# A minibinder against a MoaD/ThiS family protein

A phenylalanine on a strand near the target's C-terminus is the landmark of this site, flanked by other aromatic residues and an acidic loop. The target is a MoaD/ThiS family protein from Planctomycetales, possibly one domain of it. None of the binders here has been made or assayed, so all structures and outcomes are computed predictions.

Target sequence: MRLSFAGITIVDSVNDPAMATTFQIPKILRQYCQGQWELRLEGATVRDLLVRLNQEHPGLYRCLCDETGAVRRHINLFVNDDFLFNRQGLDTRIEAGDVVSVFQAVSGG

Starting binder, 86 residues: PNPLVEVLKQLIAILLNYLEKKIKKGEPFTPEDKEYLEAAKELEKLIRKVEAAGTADDPANQKKLKKYLRILMGWYLKYGDPDDDQ

This is the structural model for those sequences.
């Protein structure tokens, strides 16, 4: 299945329109993804989405995750309005229509 | 500490800092700014209530807190300024 994003046809073995997920990027991180406020990423779990993020926007990925692939302590990820730790962490499954959002906590507490 | 409450407290802090900077820069305080400020004030009251009672994890309180999360994350995604840490 092939999808077009912003008028660009993406030919990719992993694209599935039912599994394409909106990943919302806060203003302070958009410099790492060409100013985009939303990304369309493919994946069955949050971990899969982060793998795709690393492939497409590695600078943004490093803002969210450390070298081990763990989400950094000051980064909060939500699927819709639920924290990942209230679900299955990075193994939280993604359903059609889900929106993943990022909140970057203020450093120093 | 309830993780949702802690995120909401930080969103309030970021919002209030943004509004303060906006006023100091002489930018107009819009009706939208007033709505977010009022939501933050009501959320602070809810947080104090649920913390004092130890009821943040109550499903009814979680539902109310999540409503505010949607409101404040909407603000944060639109207006969250890179200079929040200054």
């Amino acid at each position: 299945m092939r999808l077009s994003f912003a008028g660009i046809t993406i030919v990719d073995s992993v694209n599935d329109p039912a599994m394409a997920t909106t990943f919302q990027i806060p203003k302070i991180l958009r410099q790492y993804c060409q100013g985009q406020w939303e990304l369309r990423l493919e994946g069955a779990t949050v971990r899969d989405l982060l793998v795709r993020l690393n492939q497409e926007h590695p600078g943004l990925y490093r803002c969210l995750c450390d070298e081990t692939g763990a989400v950094r302590r000051h980064i909060n990820l939500f699927v819709n309005d639920d924290f990942l730790f209230n679900r299955q962490g990075l193994d939280t499954r993604i359903e059609a229509g889900d929106v993943v959002s990022v909140f970057q906590a203020v450093s120093g507490g | 500490p309830n993780p949702l409450v802690e995120v909401l407290k930080q969103l309030i802090a970021i919002l209030l800092n943004y509004l303060e900077k906006k006023i100091k820069k002489g930018e107009p305080f819009t009706p939208e700014d007033k709505e977010y400020l009022e939501a933050a004030k009501e959320l602070e009251k809810l947080i104090r209530k649920v913390e004092a009672a130890g009821t943040a994890d109550d499903p009814a309180n979680q539902k109310k807190l999540k409503k505010y999360l949607r409101i404040l994350m909407g603000w944060y995604l639109k207006y969250g300024d890179p200079d929040d840490d200054q």

That phenylalanine is the target's F103, and the acidic loop carries its D81 and D82. The binder faces them with helices 1 and 3, followed by a C-terminal loop. Each mutant is compared with the template, meaning the best design so far.

## 1. Positions 10 and 70

The first mutant changes Q to W at position 10 and R to S at position 70. In helix 1, the binder's Q10 lies against target F103 and A105 and hydrogen-bonds to the backbone of V106. In helix 3, its R70 forms a salt bridge with target D81.

The mutant is predicted to bind far worse, and the template stays. No reliable pose emerges, so new contacts cannot be read. Tryptophan may be too bulky to replace the amide, and serine has no charge to offer an aspartate. Either could be responsible.

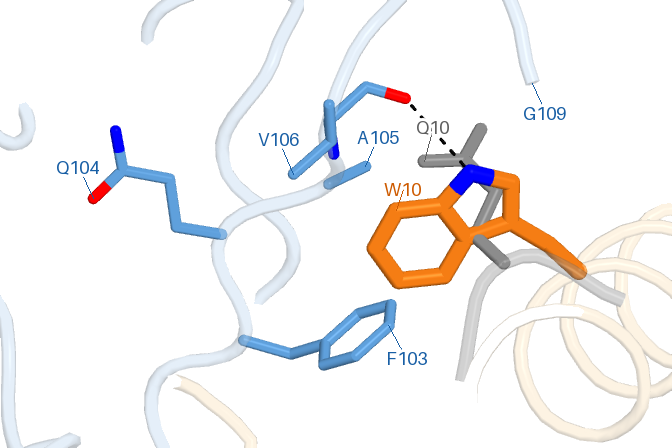
Q to W at binder position 10 near target F103, A105 and V106, with the old side chain gray, the new one orange and target residues blue. Here and below, any dashes link polar atoms that lie close in one sampled model; only those that persist from model to model count as bonds in the text.

## 2. Positions 66 and 76

Both mutations are in helix 3: K to E at position 66 and Y to M at position 76. The binder's K66 rests against target D81 and pairs with the charge of D82. Its Y76 touches target P26 and F103 and hydrogen-bonds to the Q104 backbone.

By the score, this mutant is greatly inferior, and it cannot be placed with confidence. Glutamate would bring a negative charge to an acidic loop, while methionine lacks tyrosine's ring and hydroxyl.

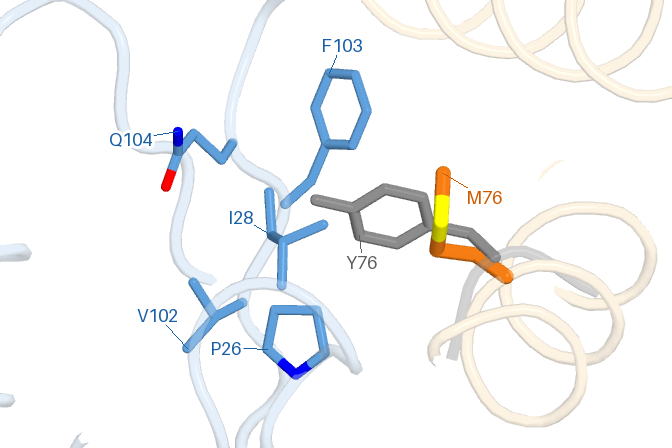
Y to M at binder position 76, laid onto the earlier pose, with target P26, F103 and Q104.

## 3. Positions 66 and 76

Here the changes are K to I at position 66 and Y to F at position 76. They replace the lysine that pairs with target D82 and the tyrosine that bonds to target Q104.

The modelled interaction gets much weaker, again without a dependable pose. Avoiding charge repulsion and keeping a ring is not enough. The lysine's positive charge, the tyrosine's hydroxyl or both probably matter.

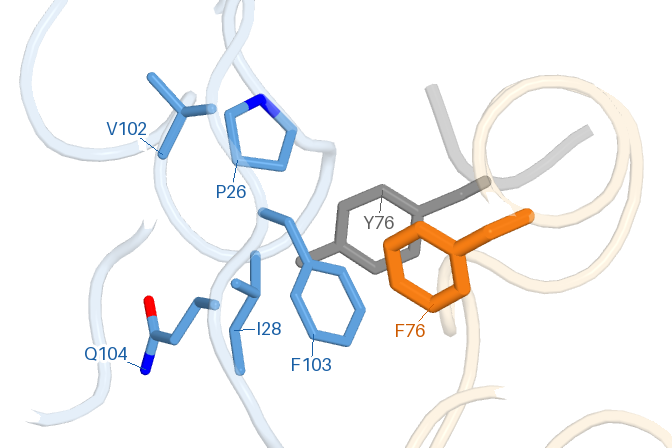
Y to F at binder position 76, with target P26, F103 and Q104.

## 4. Positions 11 and 76

This mutant combines L to V at position 11 with Y to R at position 76. The binder's L11, in helix 1, meets target F103, which its Y76 also touches.

The pair is predicted to be very harmful, and the binder's placement is uncertain. Arginine can donate hydrogen bonds, but its flexible, charged side chain may fit poorly between the target's proline and phenylalanine. The shorter valine may add to the loss.

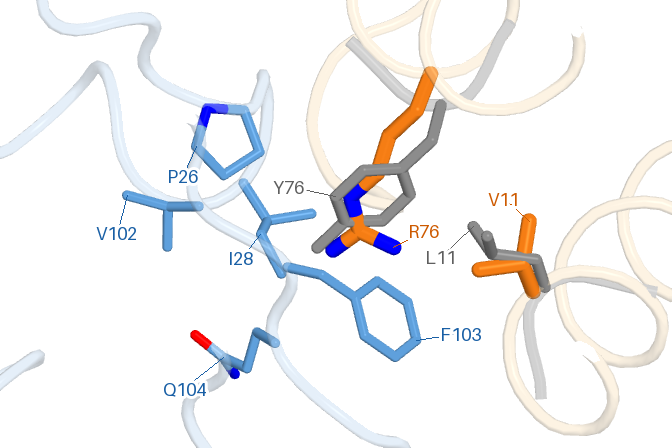
Y to R at binder position 76 and L to V at position 11, laid onto the earlier pose, with target P26, F103 and Q104.

## 5. Positions 10 and 73

The mutations are Q to N at position 10 and M to L at position 73. The binder's Q10 bonds to the target's V106 backbone, and M73, in helix 3, leans on target F103.

Together they are predicted to be harmless but no real help, so the template is retained. The binder's N10 keeps the hydrogen bond and touches target F103, A105 and V106, while L73 contacts target F78 in place of F103. Preserving an amide at one position and a hydrophobic side chain at the other seems sufficient, although opposing effects could be cancelling.

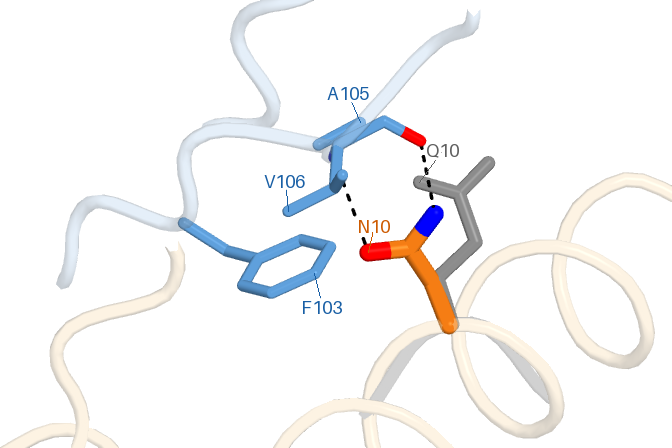
Q to N at binder position 10, with target F103, A105 and V106.

## 6. Positions 11 and 82

Next come L to V at position 11 and P to I at position 82. The binder's L11 contacts target F103, and P82, in the C-terminal loop, sits against target I28.

This mutant is predicted to bind worse and is set aside. Both new residues keep the old partners, so the contacts do not explain the decline. Valine may fill its space less well, or losing proline may loosen the loop.

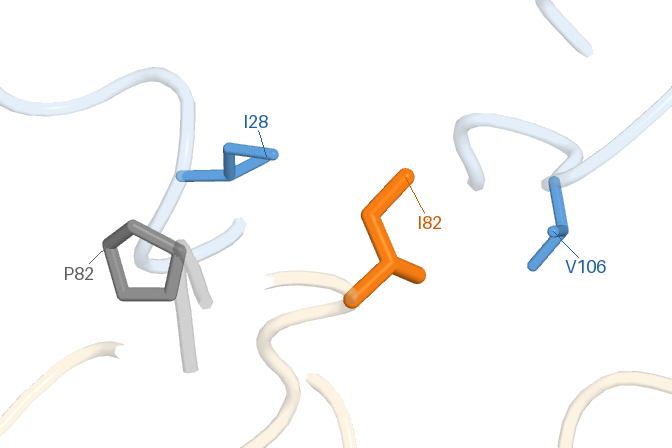
P to I at binder position 82, the old binder laid onto the new pose, with target I28 and V106.

## 7. Positions 11 and 82

The same sites now take L to I at position 11 and P to N at position 82. The outgoing residues touch target F103 and I28, respectively.

The mutant is superior by the score and becomes the template. The binder's I11 still meets target F103, while N82 gives up target I28 and hydrogen-bonds to the Q104 backbone. An amide suits exposed backbone groups, and isoleucine keeps the bulk that valine lacks. Either may contribute.

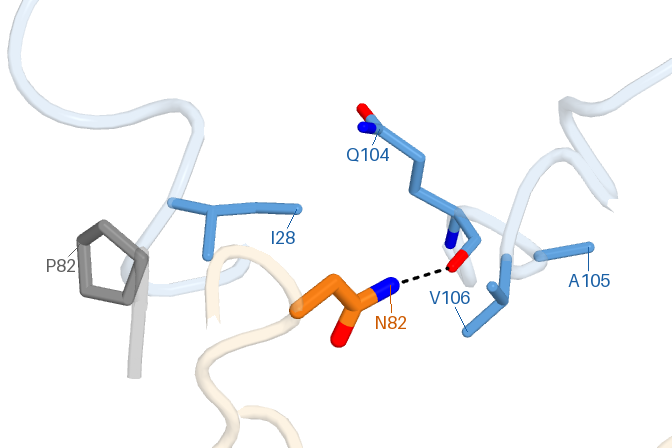
P to N at binder position 82, the old binder laid onto the new pose, with target I28, Q104 and V106.

## 8. Positions 77 and 78

At the end of helix 3, the mutations are L to F at position 77 and K to G at position 78. The binder's L77 nestles against target Q24 and P26, and its backbone hydrogen-bonds to R30. Its K78 only grazes target K27 and R30.

Predicted binding is far worse, with no trustworthy pose, and both mutations are dropped. Phenylalanine may crowd the leucine's niche, and glycine may fray the helix end that presents that backbone.

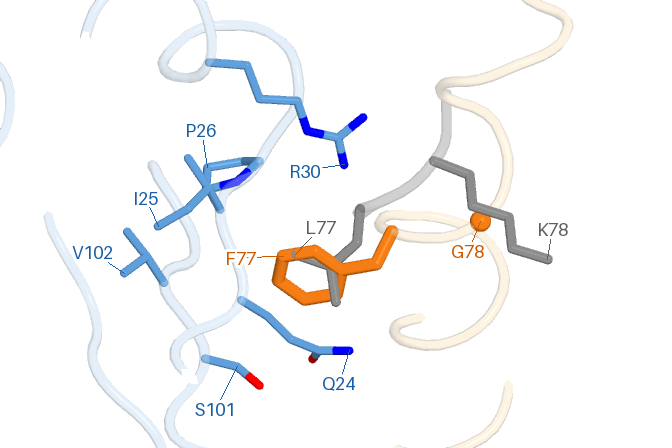
L to F at binder position 77 and K to G at position 78, with target Q24, P26 and R30.

## 9. Positions 11 and 70

This mutant carries I to L at position 11, a reversion, and R to K at position 70. The binder's I11 touches target F103, while R70 lies against target D81 and forms a salt bridge with it.

The modelled interaction gets weaker, leaving the template unchanged. The binder's L11 still reaches target F103, and K70 touches target D81 without the salt bridge. Arginine's longer reach and broad charged group may hold that aspartate more dependably, but the reversion could also carry a cost.

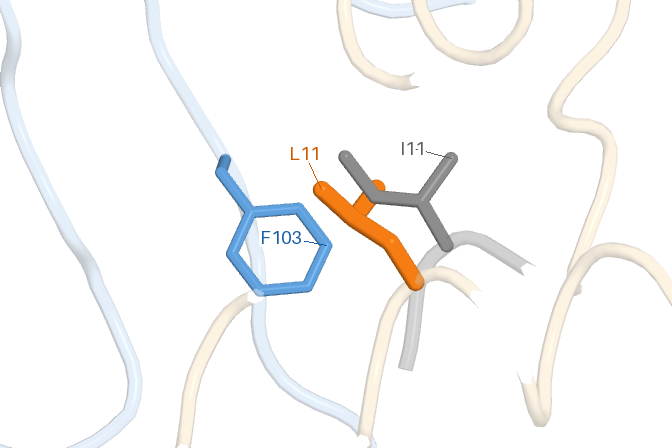
I to L at binder position 11, with target F103.

## 10. Positions 77 and 81

The changes are L to A at position 77 and D to L at position 81. The binder's L77 contacts target Q24, P26 and R30, and the binder's own D81, in its loop, rests on target I28.

The result is far inferior by the score. The binder's A77 makes backbone hydrogen bonds with target K27 and R30 but loses the packing against Q24 and P26. Its L81 meets target V106 instead of I28. Backbone bonds apparently cannot offset the missing leucine, the altered loop or both.

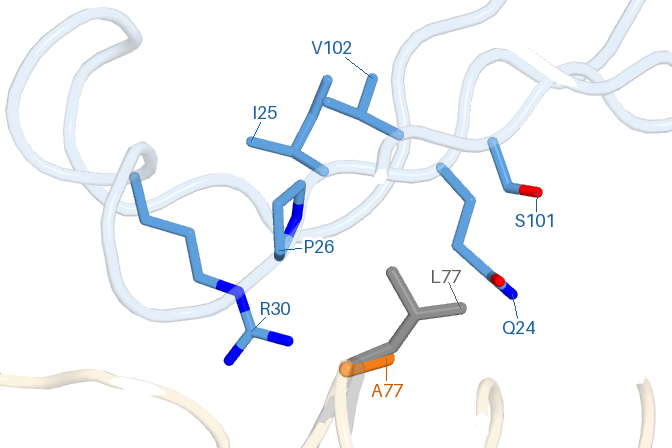
L to A at binder position 77, with target Q24, P26 and R30.

## 11. Positions 15 and 69

This mutant has L to F at position 15 and L to F at position 69. The binder's L15, in helix 1, has no lasting contact with the target. Its L69, in helix 3, touches target F78 and D81.

The modelled interaction gets much stronger, and this becomes the template. The binder's F69 keeps the same partners, and F15 remains off the interface. Elsewhere, binder V7 now reaches target F78, and K66 gains a salt bridge to target D81.

A larger ring beside the target's F78 plausibly fills the space better and settles neighbouring contacts. However, the binder's F15 could help by bracing the helices, so neither mutation earns the credit alone.

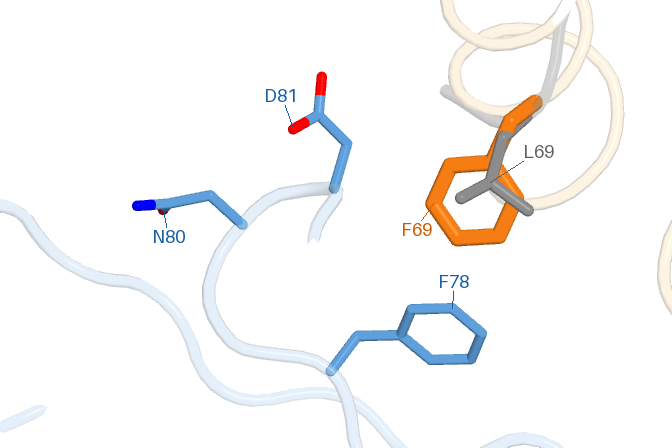
L to F at binder position 69, with target F78, N80 and D81.

## 12. Positions 13, 75 and 85

The mutations are A to M at position 13 in helix 1, W to F at position 75 in helix 3, and D to L at position 85 in the loop. None of the outgoing residues touches the target consistently.

The combination is predicted to be helpful, and all three enter the template. The binder's L85 just brushes target V106, M13 and F75 make no persistent target contact, and I14 loses its contact with target F103. These contacts do not account for the gain, which may arise within the binder's fold.

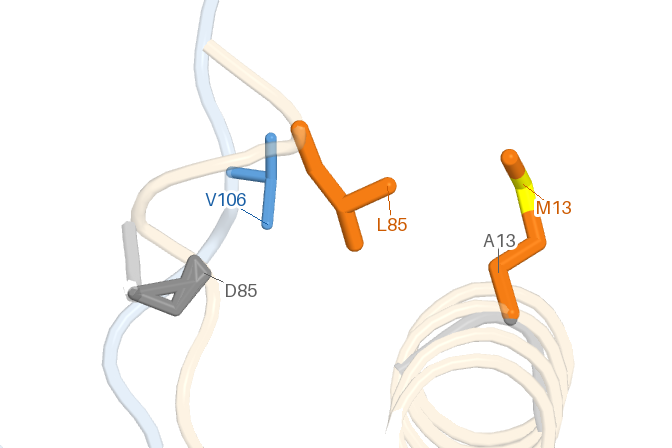
D to L at binder position 85 and A to M at position 13, the old binder laid onto the new pose, with target V106.

## 13. Positions 7 and 70

Here the mutant has V to A at position 7 and R to A at position 70. The binder's V7, in helix 1, sits among target F78, F83 and F103, and R70 pairs with target D81.

It is predicted to bind much worse, and no convincing pose is found. The alanines probably leave a gap among the aromatic rings and deprive the acidic loop of a partner.

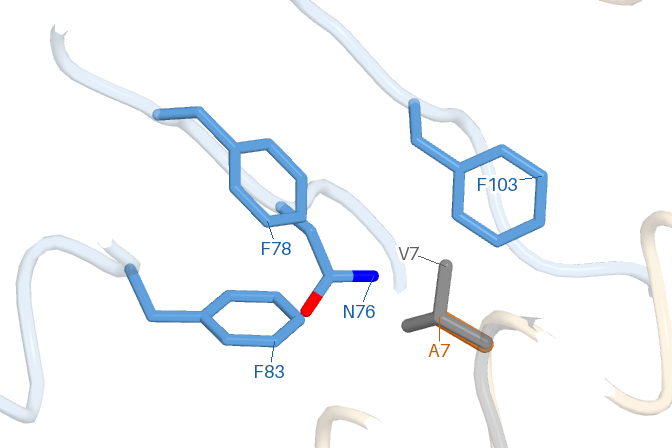
V to A at binder position 7, with target F78, F83 and F103.

## 14. Positions 66 and 70

Two basic residues trade identities: K to R at position 66 and R to K at position 70. The binder's K66 forms salt bridges with target D81 and D82, and R70 with target D81.

The swap is inferior by the score and is not kept. Both new residues pair with target D81, but the bridge to D82 disappears. Since net charge is unchanged, side-chain shape and reach likely matter.

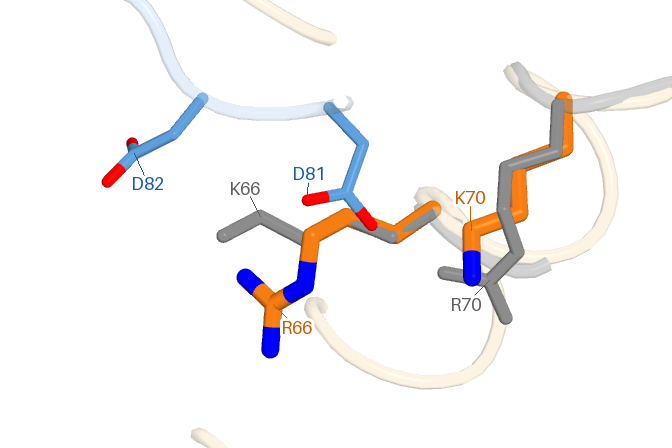
K to R at binder position 66 and R to K at position 70, with target D81 and D82.

## 15. Positions 7 and 82

This mutant joins V to A at position 7 with N to H at position 82. The binder's V7 contacts target F78, F83 and F103, and in the current template N82 lies against target V106.

The pair is predicted to be very harmful. The binder's A7 retains only target F103, whereas H82 touches target I28, Q104 and V106 and bonds to the Q104 backbone. Lost aromatic packing is the likelier cause, given that both mutants with A7 fare badly, though histidine is not cleared.

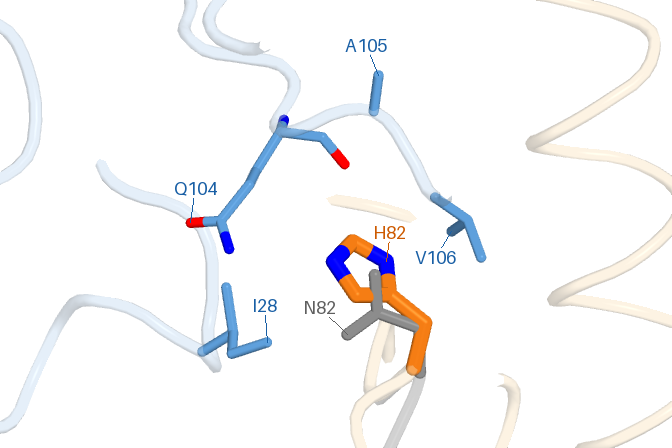
N to H at binder position 82, with target I28, Q104 and V106.

## 16. Positions 4 and 73

The mutations are L to M at position 4 and M to R at position 73. The binder's L4, early in helix 1, touches target F83, and M73 lies against target V102 and F103.

The modelled interaction gets far weaker, the pose is unresolved, and the template stands. Placing arginine's charge on a hydrophobic patch seems more disruptive than the conservative change at position 4, although the two are not tested separately.

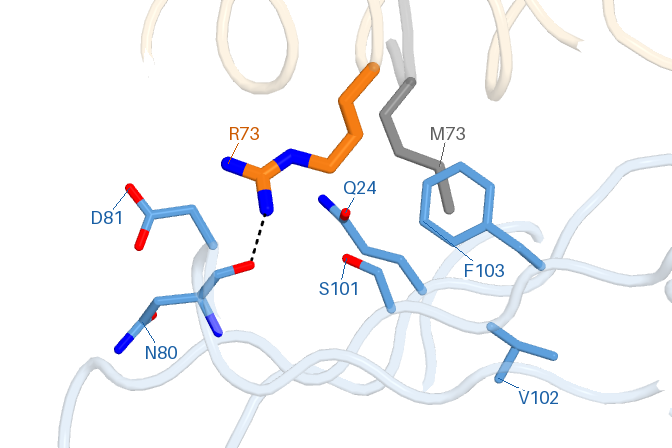
M to R at binder position 73, with target S101, V102 and F103.

## The final design

The best design is mutant 12, which carries the mutations of mutants 7, 11 and 12. It is predicted to bind far better than the starting binder, with a confidently modelled interface.

Final sequence: PNPLVEVLKQIIMIFLNYLEKKIKKGEPFTPEDKEYLEAAKELEKLIRKVEAAGTADDPANQKKLKKYFRILMGFYLKYGDNDDLQ

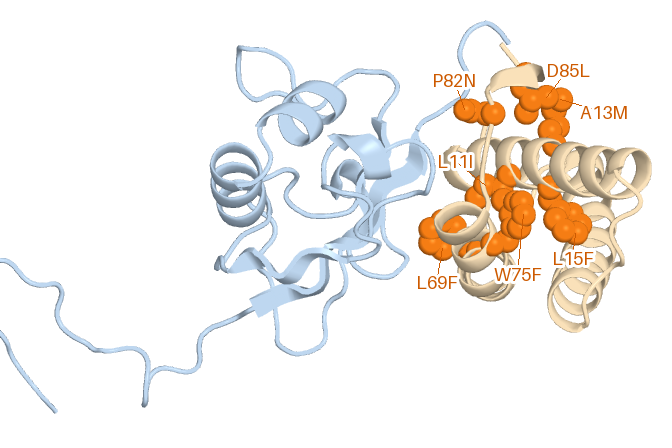
The final complex, with the target pale blue, the binder pale orange and side chains that differ from the start as orange spheres.

## What this target wants

The predictions favor close hydrophobic packing around the target's F78, F83 and F103. On the binder, that means valine at 7, isoleucine at 11, phenylalanine at 69 and methionine or perhaps leucine at 73, with P3 and L4 covering target F83. Binder leucine at 77 suits the niche by target Q24 and P26.

Around that patch, they favor an amide at binder position 10 and tyrosine at 76, bonding to the backbones of target V106 and Q104, along with asparagine at 82. The target's acidic D81 and D82 are best matched by binder lysine at 66 and arginine at 70, in that order.

The predictions disfavor shrinking binder positions 7, 11 or 77, enlarging 10 or 77, putting a charge at 73, replacing Y76, and removing or swapping the positive residues at 66 and 70. Every mutant changes more than one residue, so each of these preferences is an inference from combinations.